# Reshaping a minibinder for a Treponema V-type ATPase subunit

A single tyrosine stands on a strand of this binding site, with leucines, valines and phenylalanines for company. It belongs to our target, the putative subunit F of a V-type ATPase from Treponema, and facing it is a 71-residue minibinder with two helices.

Target sequence: MRLGCHQVTYCIIGEQELVLGFSLVGVHGFVVHSPEEAARAFSQVTRPPSGDRPAQVLILTQRAMSYLREEVRAWQMQGELPFVVEVPALHEQGNVRTSLRESIRQVIGAKV

Starting binder: SREAEARARAKEAVKERLPFINDVVEAKIRLRRGGGSEDEEELIAAEARLDAHNQKVLDAIRELQEVRRSQ

Folding the sequences together gives this model.
Amino acid sequence: MRLGCHQVTYCIIGEQELVLGFSLVGVHGFVVHSPEEAARAFSQVTRPPSGDRPAQVLILTQRAMSYLREEVRAWQMQGELPFVVEVPALHEQGNVRTSLRESIRQVIGAKV
Amino acid sequence: SREAEARARAKEAVKERLPFINDVVEAKIRLRRGGGSEDEEELIAAEARLDAHNQKVLDAIRELQEVRRSQ
Repeated sequence: MRLGCHQVTYCIIGEQELVLGFSLVGVHGFVVHSPEEAARAFSQVTRPPSGDRPAQVLILTQRAMSYLREEVRAWQMQGELPFVVEVPALHEQGNVRTSLRESIRQVIGAKV
Repeated sequence: SREAEARARAKEAVKERLPFINDVVEAKIRLRRGGGSEDEEELIAAEARLDAHNQKVLDAIRELQEVRRSQ
């Protein structure tokens, strides 16, 4: 599976300011403020209604990742689209980025 | 206007970040397809390049947010 020769499709889940920033370049997104909102957004992105194709890339802010850690881990173990990429949160300096070791484990785990 | 200028800077910074995100995804694809230590190193490097660019994006978005709040 590869990113295609045509335009890559993206989606973002995170806080409003970052979702707004990505909307400037045409990336669709979901603003979330709680684990419950994040779980609903993640479900819509990974299992889109009416047979729509899922996005190829899901961008999660570190805050959104903190709400979705278990869901993302399970998803990436399955090896399905979208691929998840974590980006820094805008306002919280204490959020911990997924470690390089964990990033590699999640990718390799899908191969098992 | 101040908002228009801040928006243009944020748009350019976000646009510049997308190739870094793509590099991370391509590295993940190669690693998943049975990659070895070279592919692990590439994923690490791609994430480092994305992280290095992130500050420019955060600064541009903070500026836009500040301009909007001041109006």

Every structure and outcome here is predicted by a model, and none is an experimental result. Each design makes one or two swaps in the parent, the best binder so far.

## L18Q/R69H

What happens when the starting binder takes L18Q in its first helix and R69H in its second? The design comes out far behind in the prediction. Binder L18 rests against target Y10, while R69 has no steady partner. After the swaps, the model cannot place the binder with confidence. Losing a greasy contact is the natural suspect, but this pair cannot assign blame.

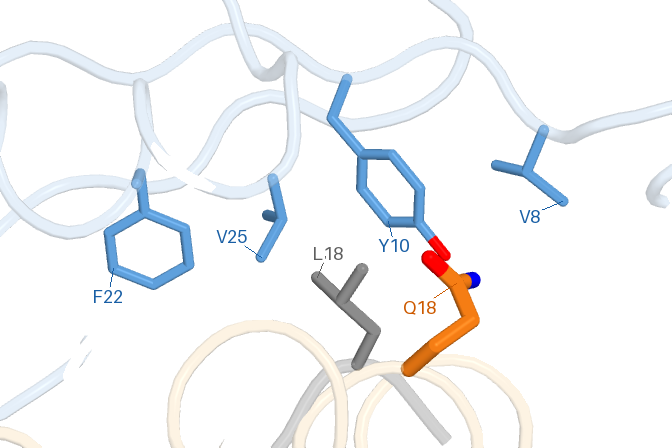
L18Q, overlaid on the parent's pose near target Y10, F22 and V25, with the old side chain gray, the new one orange and target residues blue. Each close-up shows one of several predicted models, with close polar atoms joined by dashes; the text goes by what most predictions agree on, which may be fewer bonds.

## L18E

How does L18E fare on its own? It too falls far behind, with no reliable pose. Glutamate brings a charge to the spot where leucine meets target Y10, and a charge is costly to strip of water. Taken with the glutamine, this suggests that binder position 18 needs a nonpolar side chain.

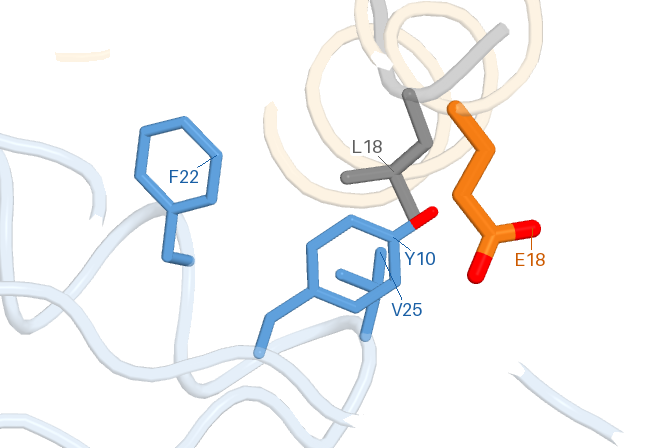
L18E, overlaid on the parent's pose beside target Y10, F22 and V25.

## I29T/L43H

What about a swap in each helix, I29T/L43H? The prediction puts this design far behind, and its placement is uncertain. In the parent, I29 leans on target F83 and L43 on target I104. Both replacements are more polar and may suit those oily partners poorly, though either one could account for the loss.

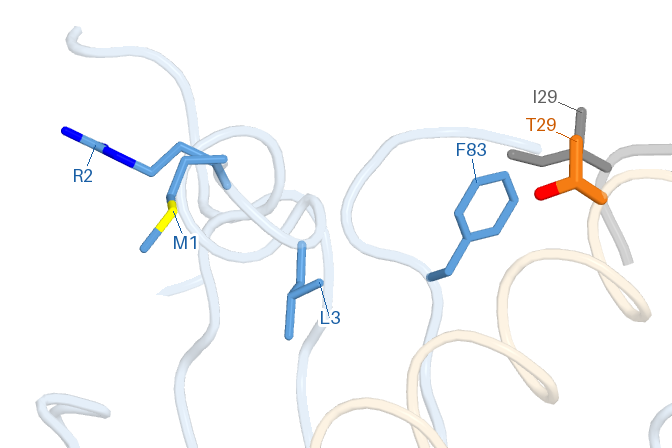
I29T with target M1, R2, L3 and F83.

## N22H/E40K

Where does N22H/E40K land? Far behind the parent, again without a dependable pose. Binder N22 touches target L3 and hydrogen bonds to Y10, while binder E40 lies against target I104. Histidine adds a ring at the first position, and lysine reverses the charge near an arginine-bearing target helix. Crowding and repulsion are both plausible, and the pair cannot separate them.

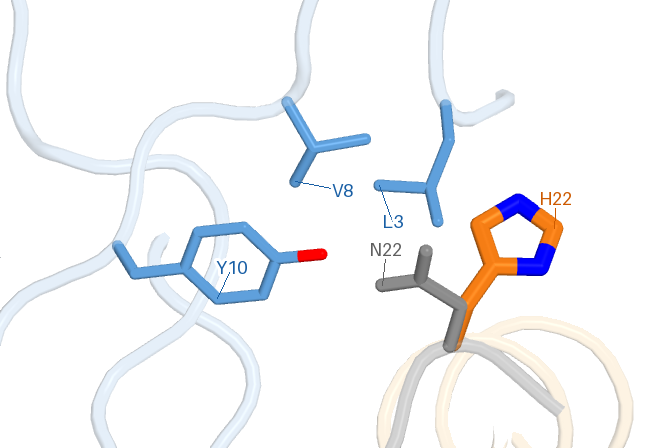
N22H, overlaid on the parent's pose near target L3, V8 and Y10.

## I44L

Does moving a branch point matter, as in I44L? The design comes out about level. Isoleucine in the second helix touches target L100 and I104, whereas leucine keeps only L100, and binder K28 also loses touch with target F83. A similar nonpolar side chain seems adequate here. The starting binder remains the parent.

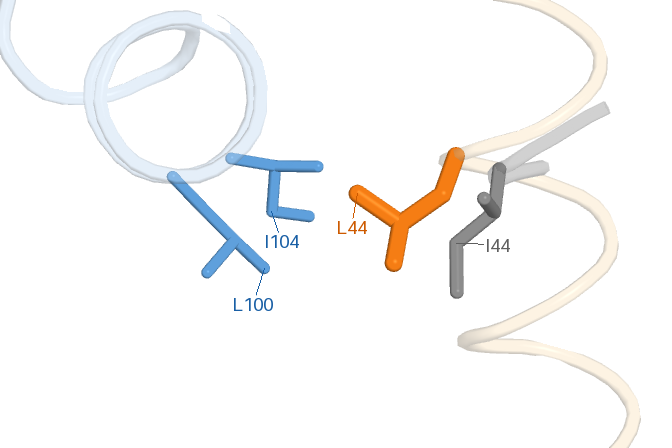
I44L beside target L100 and I104.

## Q55P

What does Q55P do within the second helix? It comes out ahead in the prediction and becomes the new parent. Neither glutamine nor proline has a steady target contact. Nearby, binder D51 stops packing against target R97 but keeps their salt bridge. The contacts do not explain the gain. Proline often bends a helix, so a change in binder shape is possible, but that is conjecture.

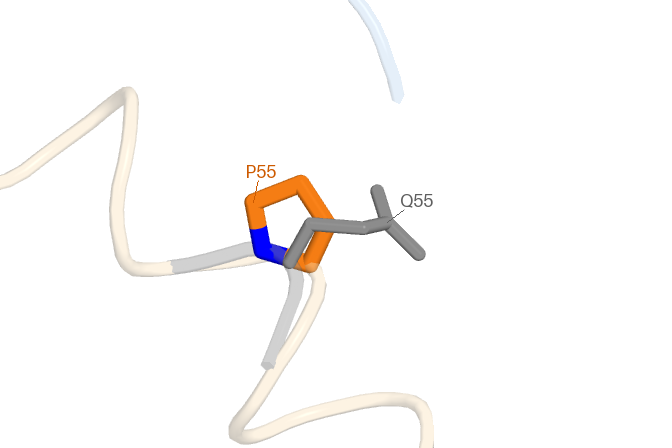
Q55P, with no target residue close enough to be drawn.

## D23V/D51Q

With proline in place, what follows from D23V/D51Q? The design drops far behind. Position 23 has no steady target contact before or after. Q51 gives up the salt bridge to target R97, instead touching P88 and V96 and hydrogen bonding to the G94 backbone.

Other contacts rearrange as well. Binder I61 and Q65 reach target G21 and L20, while binder R62 loses its hydrogen bond to the target L90 backbone. The missing salt bridge may matter, but D23V could share the cost.

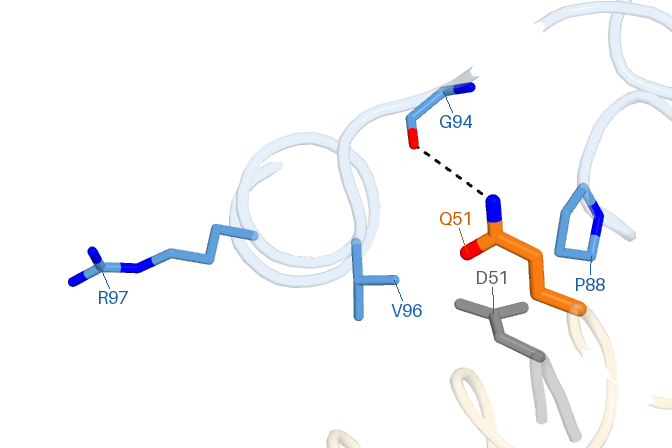
D51Q among target P88, G94, V96 and R97.

## D51E

How does D51E compare, with the same charge and one more methylene? It comes out behind. Glutamate settles against target P88 and V96 without bridging to R97, and binder R62 again loses its bond to the target L90 backbone. Charge alone appears insufficient, perhaps because the longer chain puts it in the wrong place.

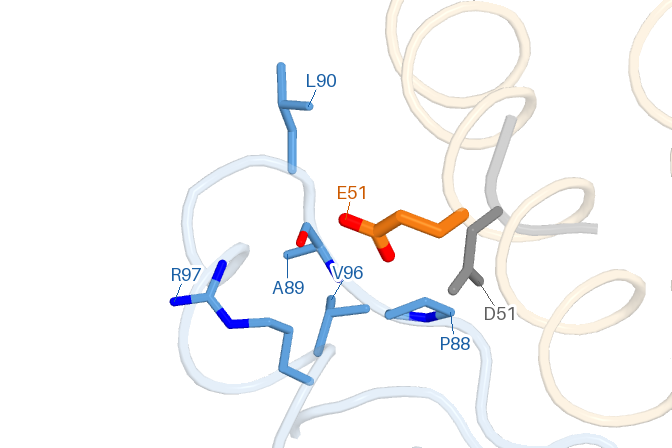
D51E near target P88, L90, V96 and R97.

## R32V

What is the effect of R32V, near the end of the first helix? The prediction hardly moves, and the parent stays. Arginine hydrogen bonds to the backbone of target Q76 and touches G79. Valine makes a nonpolar contact with target F83 instead, while binder L31 loses target V107. Either the exchange is even or these contacts contribute little.

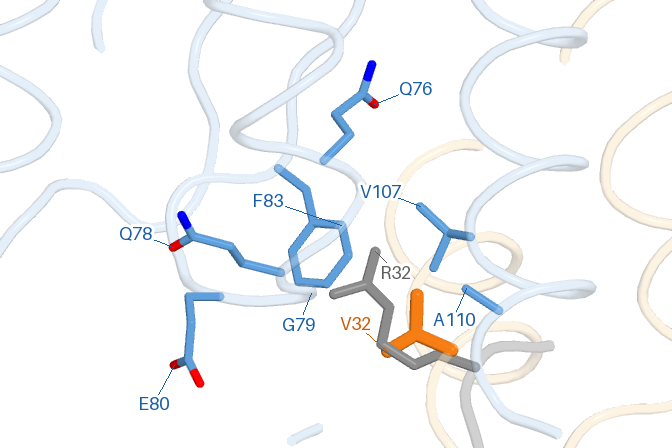
R32V near target Q76, G79, F83 and V107.

## D51N

And D51N, which keeps aspartate's size while removing its charge? This design ends up behind. Asparagine only grazes target G94 and V96, and the R97 salt bridge is gone. Binder R17 also loses target F22, and new contacts from binder L43 and E47 to target S103 do not make up the difference. All three replacements at position 51 lose the bridge, suggesting that aspartate's length and charge work together.

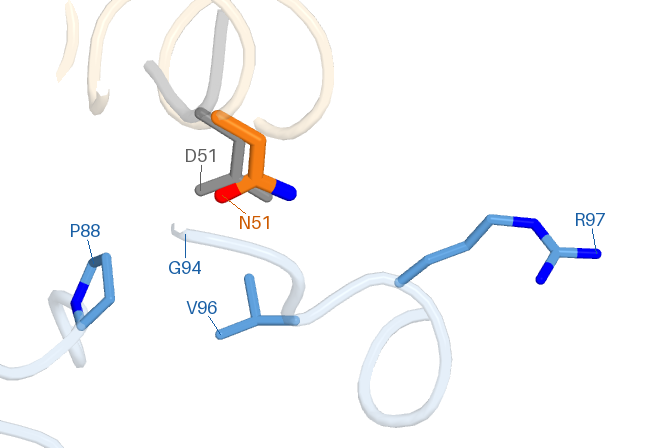
D51N with target P88, G94, V96 and R97.

## K28Q/N54F

What comes of K28Q in the first helix together with N54F in the second? The pair comes out ahead in the prediction, and both swaps join Q55P in the parent. Q28 preserves lysine's hydrogen bond to the target V84 backbone and adds contact with I104. Where N54 touches only target P88, F54 lies against target L18, F22, V87 and P88.

Elsewhere, binder E40 gains a salt bridge to target R105 and binder R32 gains contacts with target Q76 and I104, while contacts with target G21, F22 and V107 from the first helix lapse. An aromatic ring filling a nonpolar hollow is an appealing explanation, but neither swap is tested alone, so the credit belongs to the pair.

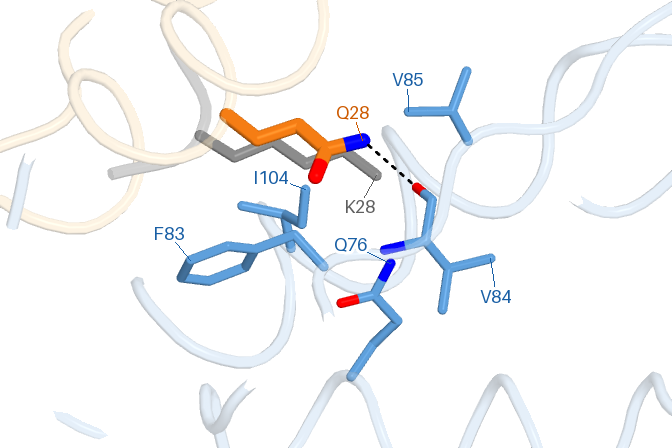
K28Q beside target Q76, F83, V84, V85 and I104.

## L50V/L58S

What if two leucines of the second helix shrink, as in L50V/L58S? The result is roughly a tie, so neither swap is kept. Position 50 only brushes the target around E86, V87 and R97 with either side chain. Binder L58 rests on target L18 and L90, which serine scarcely reaches. That nonpolar contact seems dispensable in this combination, possibly because F54 also covers target L18.

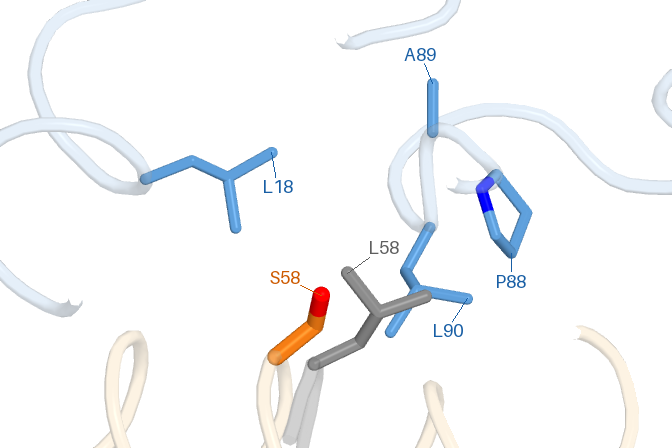
L58S near target L18, P88, A89 and L90.

## I29K/Q65L

How about I29K/Q65L, at opposite ends of the interface? It comes out even with the parent and is set aside. K29 keeps isoleucine's contact with target F83 but loses M1. L65 still touches target E17, though it cannot make glutamine's hydrogen bond. Binder N22, V25 and E26 all lose contact with target L3, at no evident net cost.

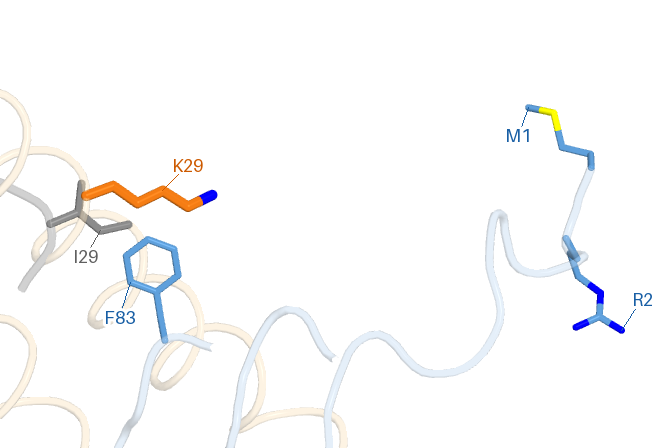
I29K from the paired design, with target M1, R2 and F83.

## I29K

What does I29K do by itself? Again the prediction is about level, and the parent is unchanged. The same contacts with target M1 and L3 disappear, and binder V14 regains target G21. Lysine's hydrocarbon stem probably stands in for isoleucine against target F83, leaving its charge in water. The two ties also suggest that the hydrogen bond from binder Q65 adds little.

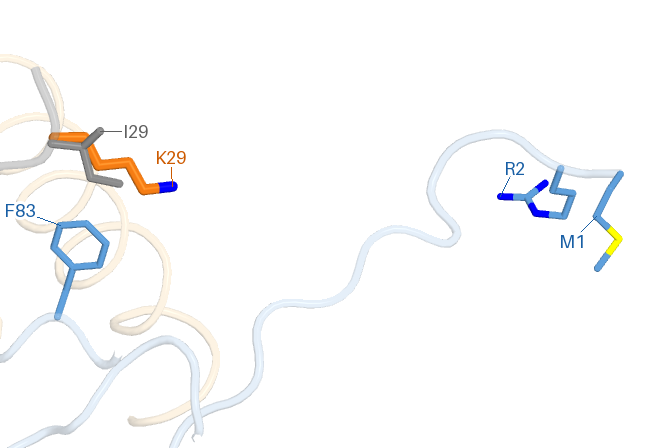
I29K as a single swap, with target M1, R2 and F83.

## V24I

Does the extra methyl group of V24I register? The design is neither ahead nor behind, and valine stays. Both side chains sit against target V85 from the first helix. The added bulk finds no new partner, which may be why it changes so little.

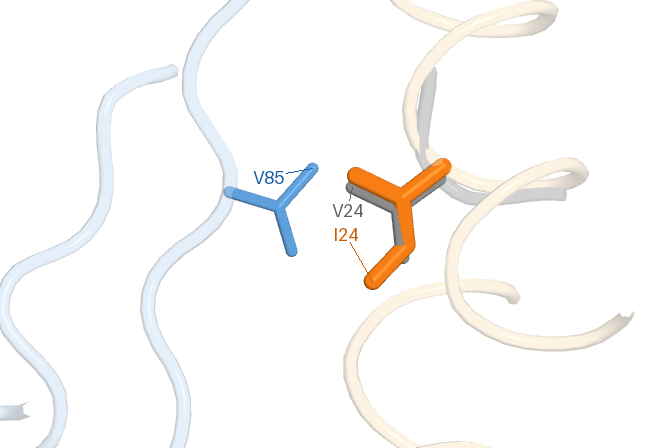
V24I beside target V85.

## N22L/V25A

Where does N22L/V25A leave the binder? About level with the parent, which is retained. L22 trades asparagine's contact with target L3 and hydrogen bond to Y10 for contacts with C5 and V8. Binder V25 rests on target L3, V57 and F83, whereas alanine only skims the strands. Binder E26 loses target L3, and binder E47 gains a salt bridge to target R97. Gains may offset losses, but the Y10 hydrogen bond appears optional in this setting.

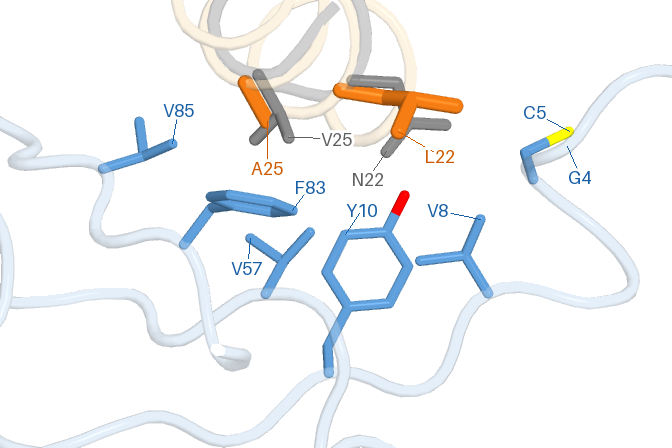
N22L/V25A near target C5, V8, Y10, V57, F83 and V85.

## What this target wants from a binder

The best design carries K28Q/N54F/Q55P. It comes out far ahead of the starting binder in the prediction, with a confidently modelled interface.

Final binder: SREAEARARAKEAVKERLPFINDVVEAQIRLRRGGGSEDEEELIAAEARLDAHFPKVLDAIRELQEVRRSQ

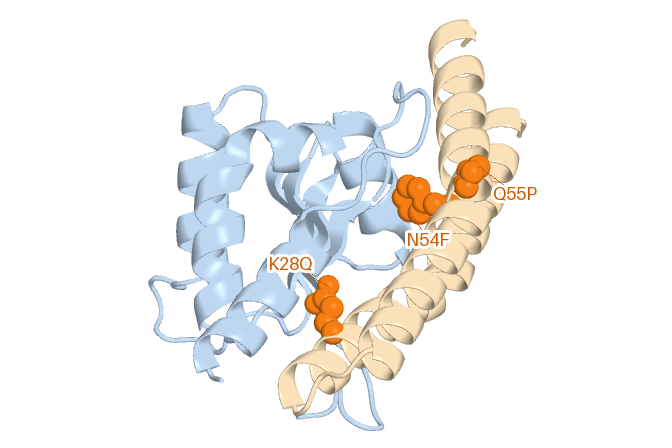
The whole final complex, with the target pale blue, the binder pale orange and side chains that differ from the start as orange spheres.

The predictions favor a nonpolar core. Binder L18 against target Y10 and F22 has the clearest support, with V14, I21 and V24 extending the packing across target V25, I59 and V85. They also favor F54 in the hollow formed by target L18, F22, V87 and P88, together with a neutral Q28 that bonds to the target V84 backbone. Beside this core they prefer a short acid, D51, paired with target R97. P55 helps for reasons the contacts leave open.

Binder positions 24, 29, 32 and 44 each accept a single swap without predicted benefit, and positions 22, 25, 50, 58 and 65 tolerate the paired swaps that tie. The predictions argue against a polar or charged side chain at binder position 18, and against lengthening or neutralizing D51. They also disfavor the combinations I29T/L43H and N22H/E40K, though the responsible swap in each remains unknown.